Researcher: The target is a helix-turn-helix transcriptional regulator from Clostridium, possibly one domain of it. Its site spans helices, strands and nearby loops.

Target: MSFEEESIGTNAASLSIKNKKRIYTIPNHHYCLFLSNVYMYSVPISLGDKYLYLVLAIKDNPIKSEMTVILDLLAYHIVNEYNLSNLKYNVSLNNKQVRILKLLASGITEKAIAIETGLCIDTIKYHKKNIFKKLNSNSTIEAVIKAIKFNIIKVNEINI

Starting minibinder: DDDVEEVFGEIRLPTGDSFHWYFGSADGPERARFARILVRAARLFARLTSRSSDRLRIYIVVSPSPDPVEAFPEFLKKLEERRRSS

Modelled complex:
């Protein structure tokens, strides 16, 4: 093997970063002495405009296939948690909208909410439309479930 | 150092494995969000691997670095130094 072809530090992480692919490398693939007895598996994680690379390294033993599955599942979990956190991060209801959503969740009518809040019914309808838009929802039930899921409201804050 | 900045992190698992992460240039709220996600991921990893006898080591590289390939060997070296010193 020509050393010219191995002048760059080859390993699962560096190849995964370069190729944006899952890469498994064994000790014989590694030029770096720190990795001379290491088995590596790297998983790229795309988070929109940025990447993470989740790397598993085990000394002296091949990585079992079950461990690569666990790492793939962990990568999926990180993507999912990031996406859920991103929705929460971007969703902002003001205090009035949070109050209106809690009243909708309690099952009272828009007219009753208007009386309770001292707002006119057209104002309640306007806020309801904006709440549904912000929560990407088509119904009160969907909006309430998403708001609980995103910790915008808590179940114990809803009067039934 | 005793403490790592929010940019670097490590969780030592009861199995002796370590879950490591490195954030390149995330702002404060973004770092906190990633840290929470990674702590939860480390706890999940510990549950899924609680019966494994293998030593495991996880590295996470956060890029906005223009060339993370050049940064990764230095990052790995720093993590190995911390593992040995603890």
């Amino acid at each position: 093997m020509s050393f010219e072809e191995e002048s760059i530090g080859t390993n699962a992480a560096s190849l995964s970063i370069k190729n944006k692919k899952r890469i498994y490398t064994i000790p014989n693939h590694h030029y770096c002495l720190f990795l001379s007895n290491v088995y590596m598996y790297s998983v790229p994680i795309s988070l929109g405009d940025k990447y993470l690379y989740l790397v598993l390294a085990i000394k002296d033993n091949p990585i079992k296939s079950e461990m690569t599955v666990i790492l793939d599942l962990l990568a999926y979990h990180i993507v999912n948690e990031y996406n859920l956190s991103n929705l929460k991060y971007n969703v902002s209801l003001n205090n009035k909208q949070v109050r209106i959503l809690k009243l909708l969740a309690s099952g009272i009518t828009e007219k009753a909410i208007a009386i309770e809040t001292g707002l006119c019914i057209d104002t309640i309808k306007y806020h309801k439309k904006n709440i549904f838009k912000k929560l990407n929802s088509n119904s009160t039930i969907e909006a309430v479930i998403k708001a609980i899921k995103f910790n915008i409201i808590k179940v114990n804050e809803i009067n039934i | 150092d005793d403490d790592v900045e929010e940019v670097f992190g490590e969780i030592r698992l009861p199995t002796g494995d370590s879950f490591h992460w490195y954030f390149g240039s995330a702002d404060g709220p973004e770092r906190a969000r990633f840290a929470r996600i990674l702590v939860r991921a480390a706890r999940l990893f510990a549950r899924l691997t609680s019966r494994s006898s293998d030593r495991l080591r996880i590295y996470i590289v956060v890029s906005p670095s223009p060339d993370p390939v050049e940064a990764f060997p230095e990052f790995l070296k720093k993590l190995e130094e911390r593992r040995r010193s603890s």

How do they meet?

Modeller: All structures and binding changes here are predictions, not measurements. The binder's first helix lays F34, I37, A41 and F45 on a hydrophobic surface including target L52, I70, L74, I78 and Y82. Each trial is compared with the template, the best design so far.

Researcher: What do E30->H, R33->Q, R40->M and L48->M do in that helix?

Modeller: Predicted binding is greatly reduced, so they are dropped. Binder E30 and R40 form salt bridges with target K50 and E81, R33 hydrogen-bonds to target Y82 and N86, and L48 rests on target I70. Losing the charge pairs may matter, but the variant cannot be placed reliably.

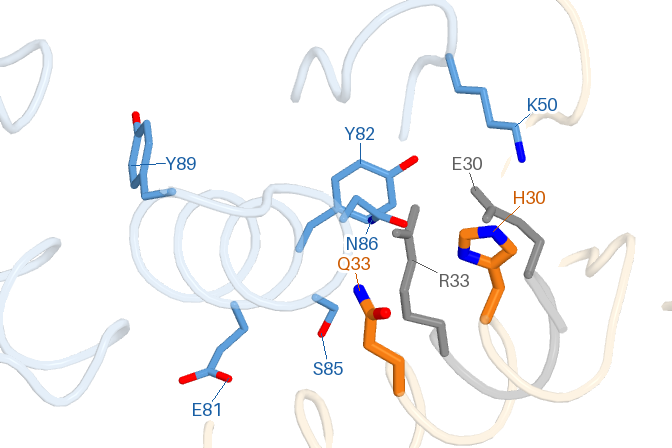
R33->Q and E30->H near target K50, Y82 and N86, with old side chains gray, new ones orange and target residues blue. These views use one predicted model apiece and draw its polar contacts as dashes; the text follows the consensus of the predictions, so the two can differ.

Researcher: And I37->T, L38->Q and F45->K, with F72->L in the second helix?

Modeller: Computed binding goes down sharply, and the template stays. Binder I37 and F45 cover target I78, Y82, I70 and L74, L38 grazes target I78, and F72 meets target A13 and V55. The new arrangement is uncertain, but polar groups probably suit this greasy surface poorly.

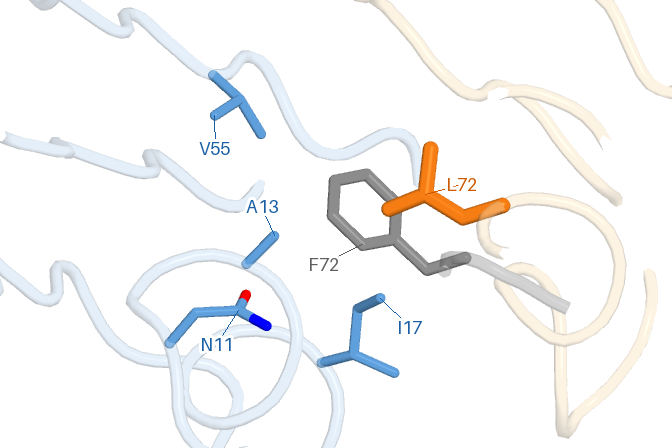
F72->L overlaid on the template's pose, near target A13, I17 and V55.

Researcher: What about P29->K and R40->Y in the first helix?

Modeller: The pair is predicted to be very harmful and is discarded. Binder P29 only brushes target Y89, while tyrosine cannot replace the charge that R40 offers target E81. No dependable pose emerges, and either mutation could be responsible.

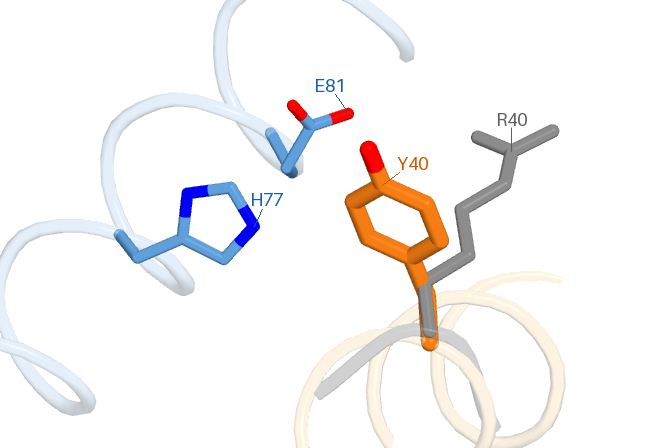
R40->Y beside target H77 and E81.

Researcher: R33->N with F45->W?

Modeller: Predicted affinity is lower, so neither is kept. Asparagine may be too short for arginine's hydrogen bonds to target Y82 and N86, and tryptophan may crowd target I70 and L74, though the new contacts are unresolved.

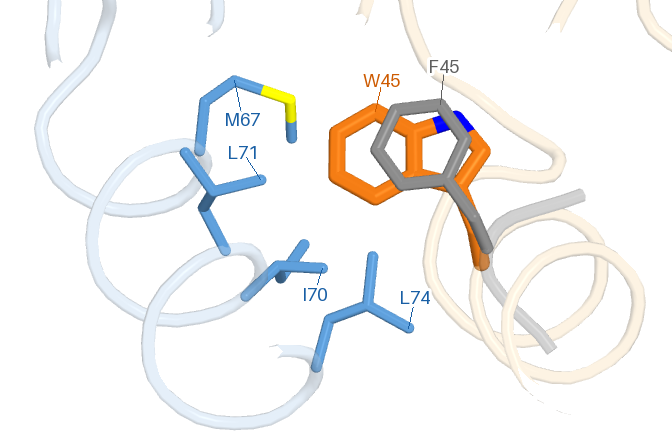
F45->W among target M67, I70, L71 and L74.

Researcher: How do P68->E, F72->Y and L76->Q fare, in and just before the second helix?

Modeller: They are predicted to be harmless, but are not adopted. The binder shifts, positions 68 and 72 let go of target I17, A13 and V55, and position 76 trades target L35 for F34. These hydrophobic contacts therefore seem replaceable.

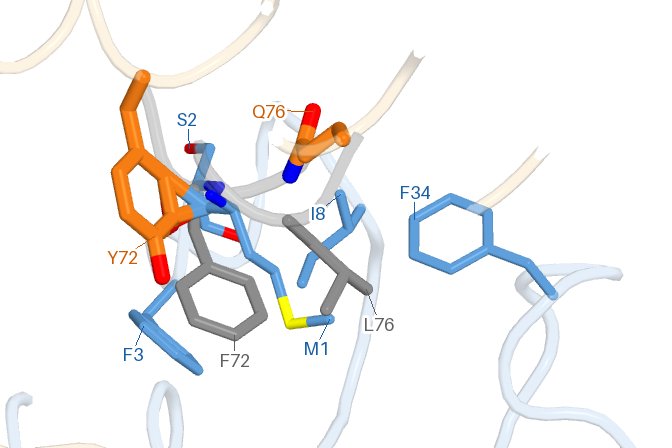
F72->Y and L76->Q near target F3, I8 and F34, with the old binder overlaid on the new pose.

Researcher: Suppose F72->Y comes with E30->Q, plus R57->Y and V61->I in the third strand?

Modeller: That is expected to be a weaker binder, and the template stands. Binder R57 and V61 lightly touch the target's strand. The variant's placement is unclear, but removing the charge facing target K50 is one plausible cost.

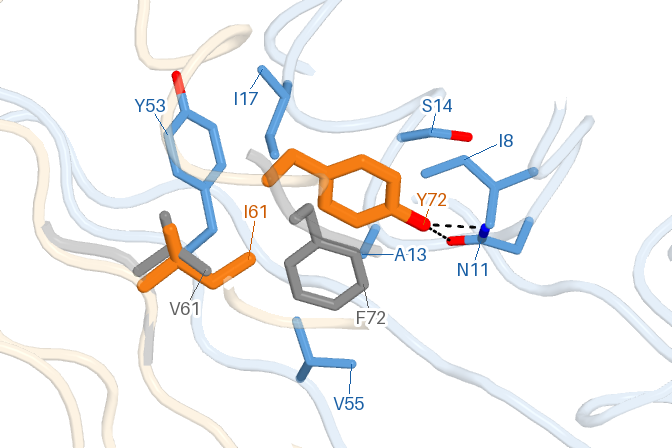
F72->Y and V61->I near target A13, I17, Y53 and V55.

Researcher: What of R40->F and F45->I, with V62->I in the strand?

Modeller: Computed binding goes far down, and none is retained. The salt bridge to target E81 becomes impossible, and isoleucine may cover target I70 and L74 less fully. Binder V62 only skims target Y51 and L52. Without a trustworthy new pose, the cause stays open.

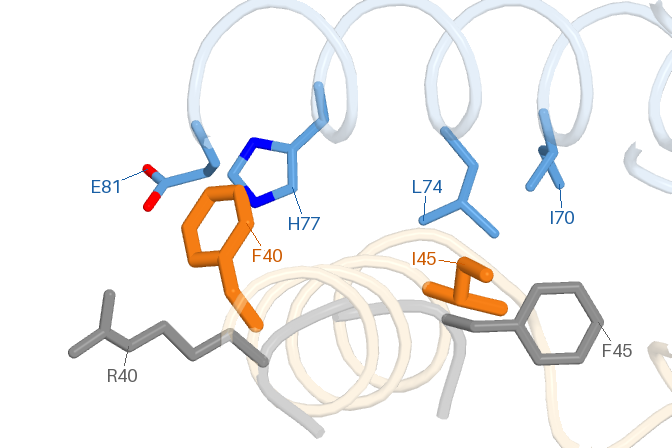
F45->I and R40->F overlaid on the template's pose, by target I70, L74, H77 and E81.

Researcher: And S52->V in the loop before that strand, with S63->F within it?

Modeller: Predicted binding is essentially unchanged, as is the template. Both serines make marginal contact, whereas the valine leans on target M67 and the phenylalanine on target I17 and Y53. The extra packing brings no evident benefit.

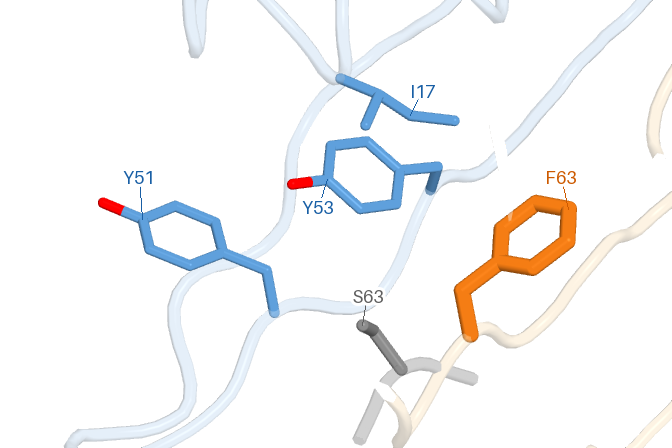
S63->F near target I17, Y51 and Y53.

Researcher: What about S53->D and D54->Q in that loop, with Y59->F in the strand?

Modeller: Predicted binding is improved, making this the template. Binder position 53, previously without a steady partner, forms a salt bridge with target K64. Position 54 goes from grazing target N61 to lying against target I58 and K64 and hydrogen-bonding to the backbone of target P62 and K64. Binder F59 makes only light contact, so the loop is the likelier contributor, although no variant isolates it.

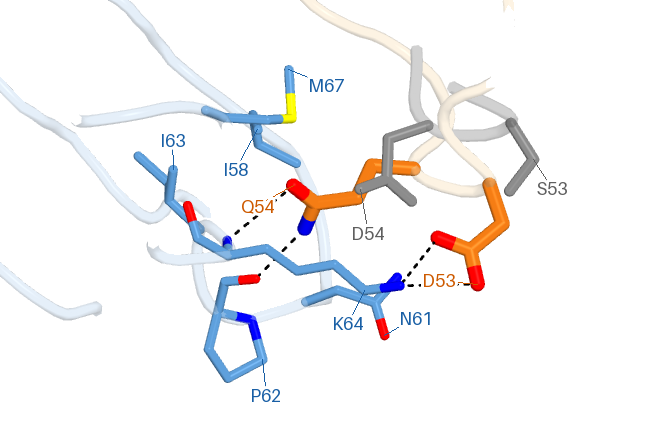
D54->Q and S53->D beside target I58, P62 and K64.

Researcher: Along the strand, what do I58->Y, F59->T, V62->F and P64->I do?

Modeller: Predicted affinity is about the same, so they are left out. Light contacts become fuller: binder Y58 meets target A57, while F62 and I64 reach target I17 and Y53 and make backbone hydrogen bonds to the target's strand. The contacts do not explain the lack of gain.

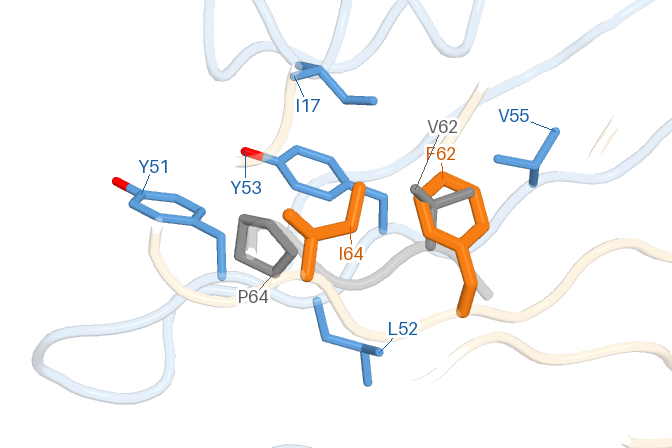
V62->F and P64->I near target I17, Y51 and Y53.

Researcher: And L56->A in the strand, with V69->T in the second helix?

Modeller: The pair is predicted to be helpful and joins the template. Alanine settles against target I58, which leucine only brushes, and threonine gains faint contact with target I17 and K18. Binder F19 now reaches target L74, and F45 exchanges target L71 for M67. The smaller residue at 56 may permit closer seating.

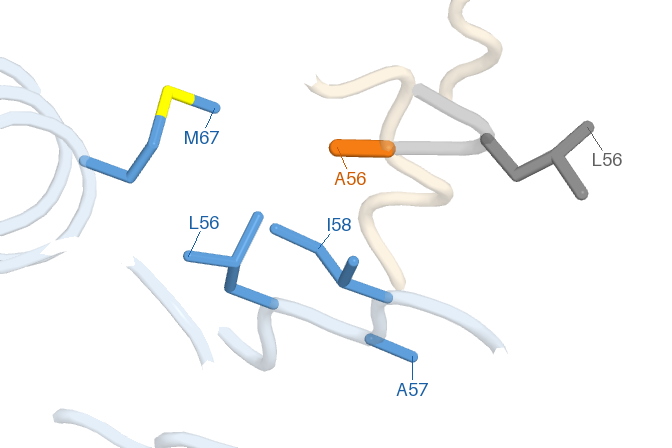
L56->A near target L56, A57 and I58, with the old binder overlaid on the new pose.

Researcher: What happens with V62->I and, in the second helix, P73->Q?

Modeller: Computed binding goes up, and both are carried forward. Their own contacts do not say why: position 62 still meets target K50 and L52, and 73 still has no steady partner. Elsewhere, binder R33 gains target Y89 and A56 gains target L56.

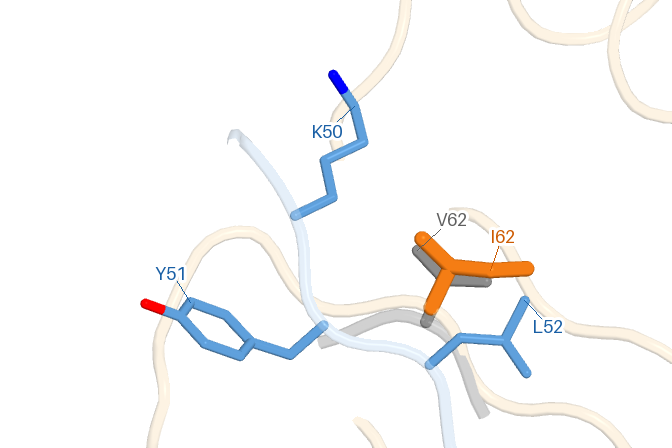
V62->I beside target K50, Y51 and L52.

Researcher: How about A26->L in a loop, with I58->V, I62->V and S63->T?

Modeller: This is expected to be a stronger binder and becomes the template. Unlike alanine, binder L26 reaches target K50, perhaps using the lysine's hydrocarbon stem. Position 58 eases off target L56, the restored V62 keeps target L52, and T63 preserves the backbone hydrogen bond to target Y51. Binder S52 also gains a hydrogen bond to target E66. The credit belongs to the set.

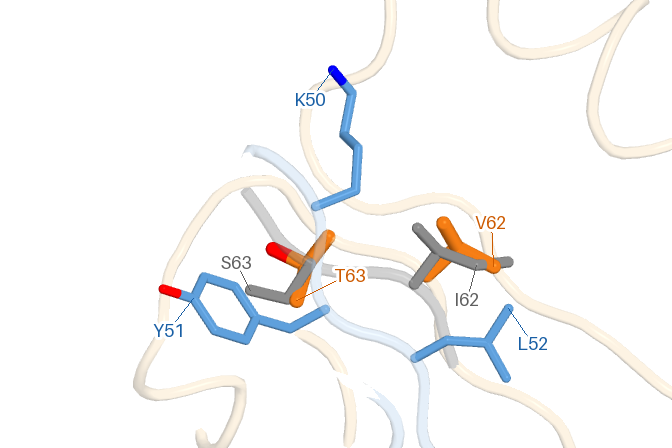
I62->V and S63->T alongside target K50, Y51 and L52.

Researcher: And F34->Q, R36->K, F45->Y and T69->S in the helices?

Modeller: Predicted affinity is much lower, so the template holds. Binder F34 contacts target L47, K50, L52 and Y82, but glutamine keeps only L47. Binder Y45 stays on target I70 and L74 and hydrogen-bonds to the backbone of target M67. Position 36 remains unengaged, and S69 meets target I8. The pose moves, and binder F19 and L26 lose their contacts. Lost hydrophobic packing plausibly outweighs the new hydrogen bonding.

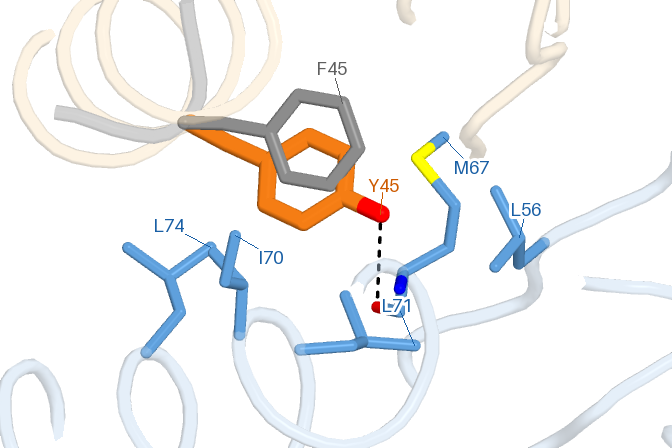
F45->Y among target L56, M67, I70 and L74.

Researcher: What about I37->M and V62->W, with S65->W in the following loop?

Modeller: They are predicted to be strongly harmful and are set aside. Methionine loses isoleucine's contact with target I78. Binder W62 spreads from target L52 onto L47, K50 and Y51, while W65 finds no stable partner. Binder P66 and P68 lose target Y51 and Y53. Poorer helix packing or added bulk could be responsible.

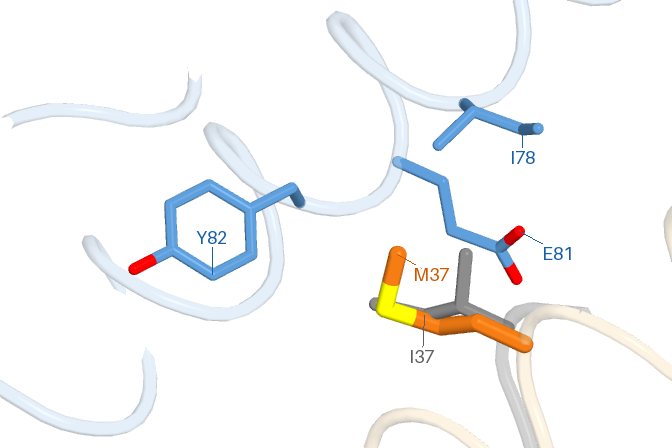
I37->M near target I78, E81 and Y82.

Researcher: Which design comes out best overall?

Modeller: The template carrying A26->L, S53->D, D54->Q, L56->A, I58->V, Y59->F, S63->T, V69->T and P73->Q, whose predicted binding is greatly improved over the start.

Its sequence: DDDVEEVFGEIRLPTGDSFHWYFGSLDGPERARFARILVRAARLFARLTSRSDQRARVFIVVTPSPDPTEAFQEFLKKLEERRRSS

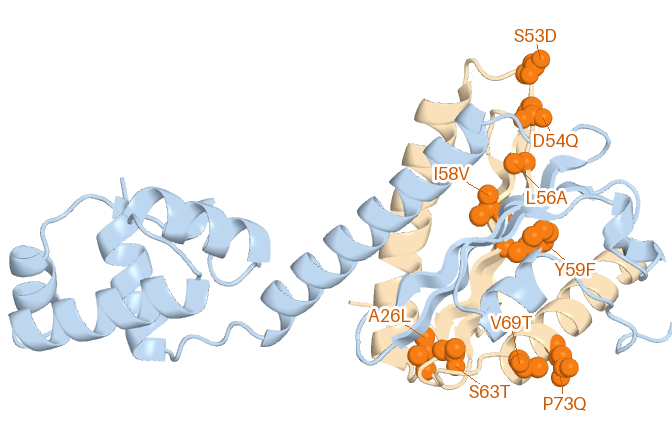
The whole final complex, with the target pale blue, the binder pale orange and side chains differing from the start as orange spheres.

Researcher: So what does this target want from a binder?

Modeller: The predictions favor a hydrophobic helix face, with aromatic F34 and F45, branched I37 and small A41 covering target L52, I70, L74, I78 and Y82. At its rim, binder R33 supplies hydrogen bonds and R40 pairs with target E81. The binder's third strand pairs backbone to backbone with target Y51, Y53, V55 and A57, and modest side chains there, such as A56 and V62, appear sufficient. In the loops, the favored design has acidic D53 for target K64, Q54 for the nearby target backbone, and aliphatic L26 against target K50.

The predictions disfavor sets that make the helix face polar or replace binder E30, R33 or R40, and sets adding aromatic bulk to the strand are neutral at best. Because the mutations come in groups, each single-position preference remains an inference.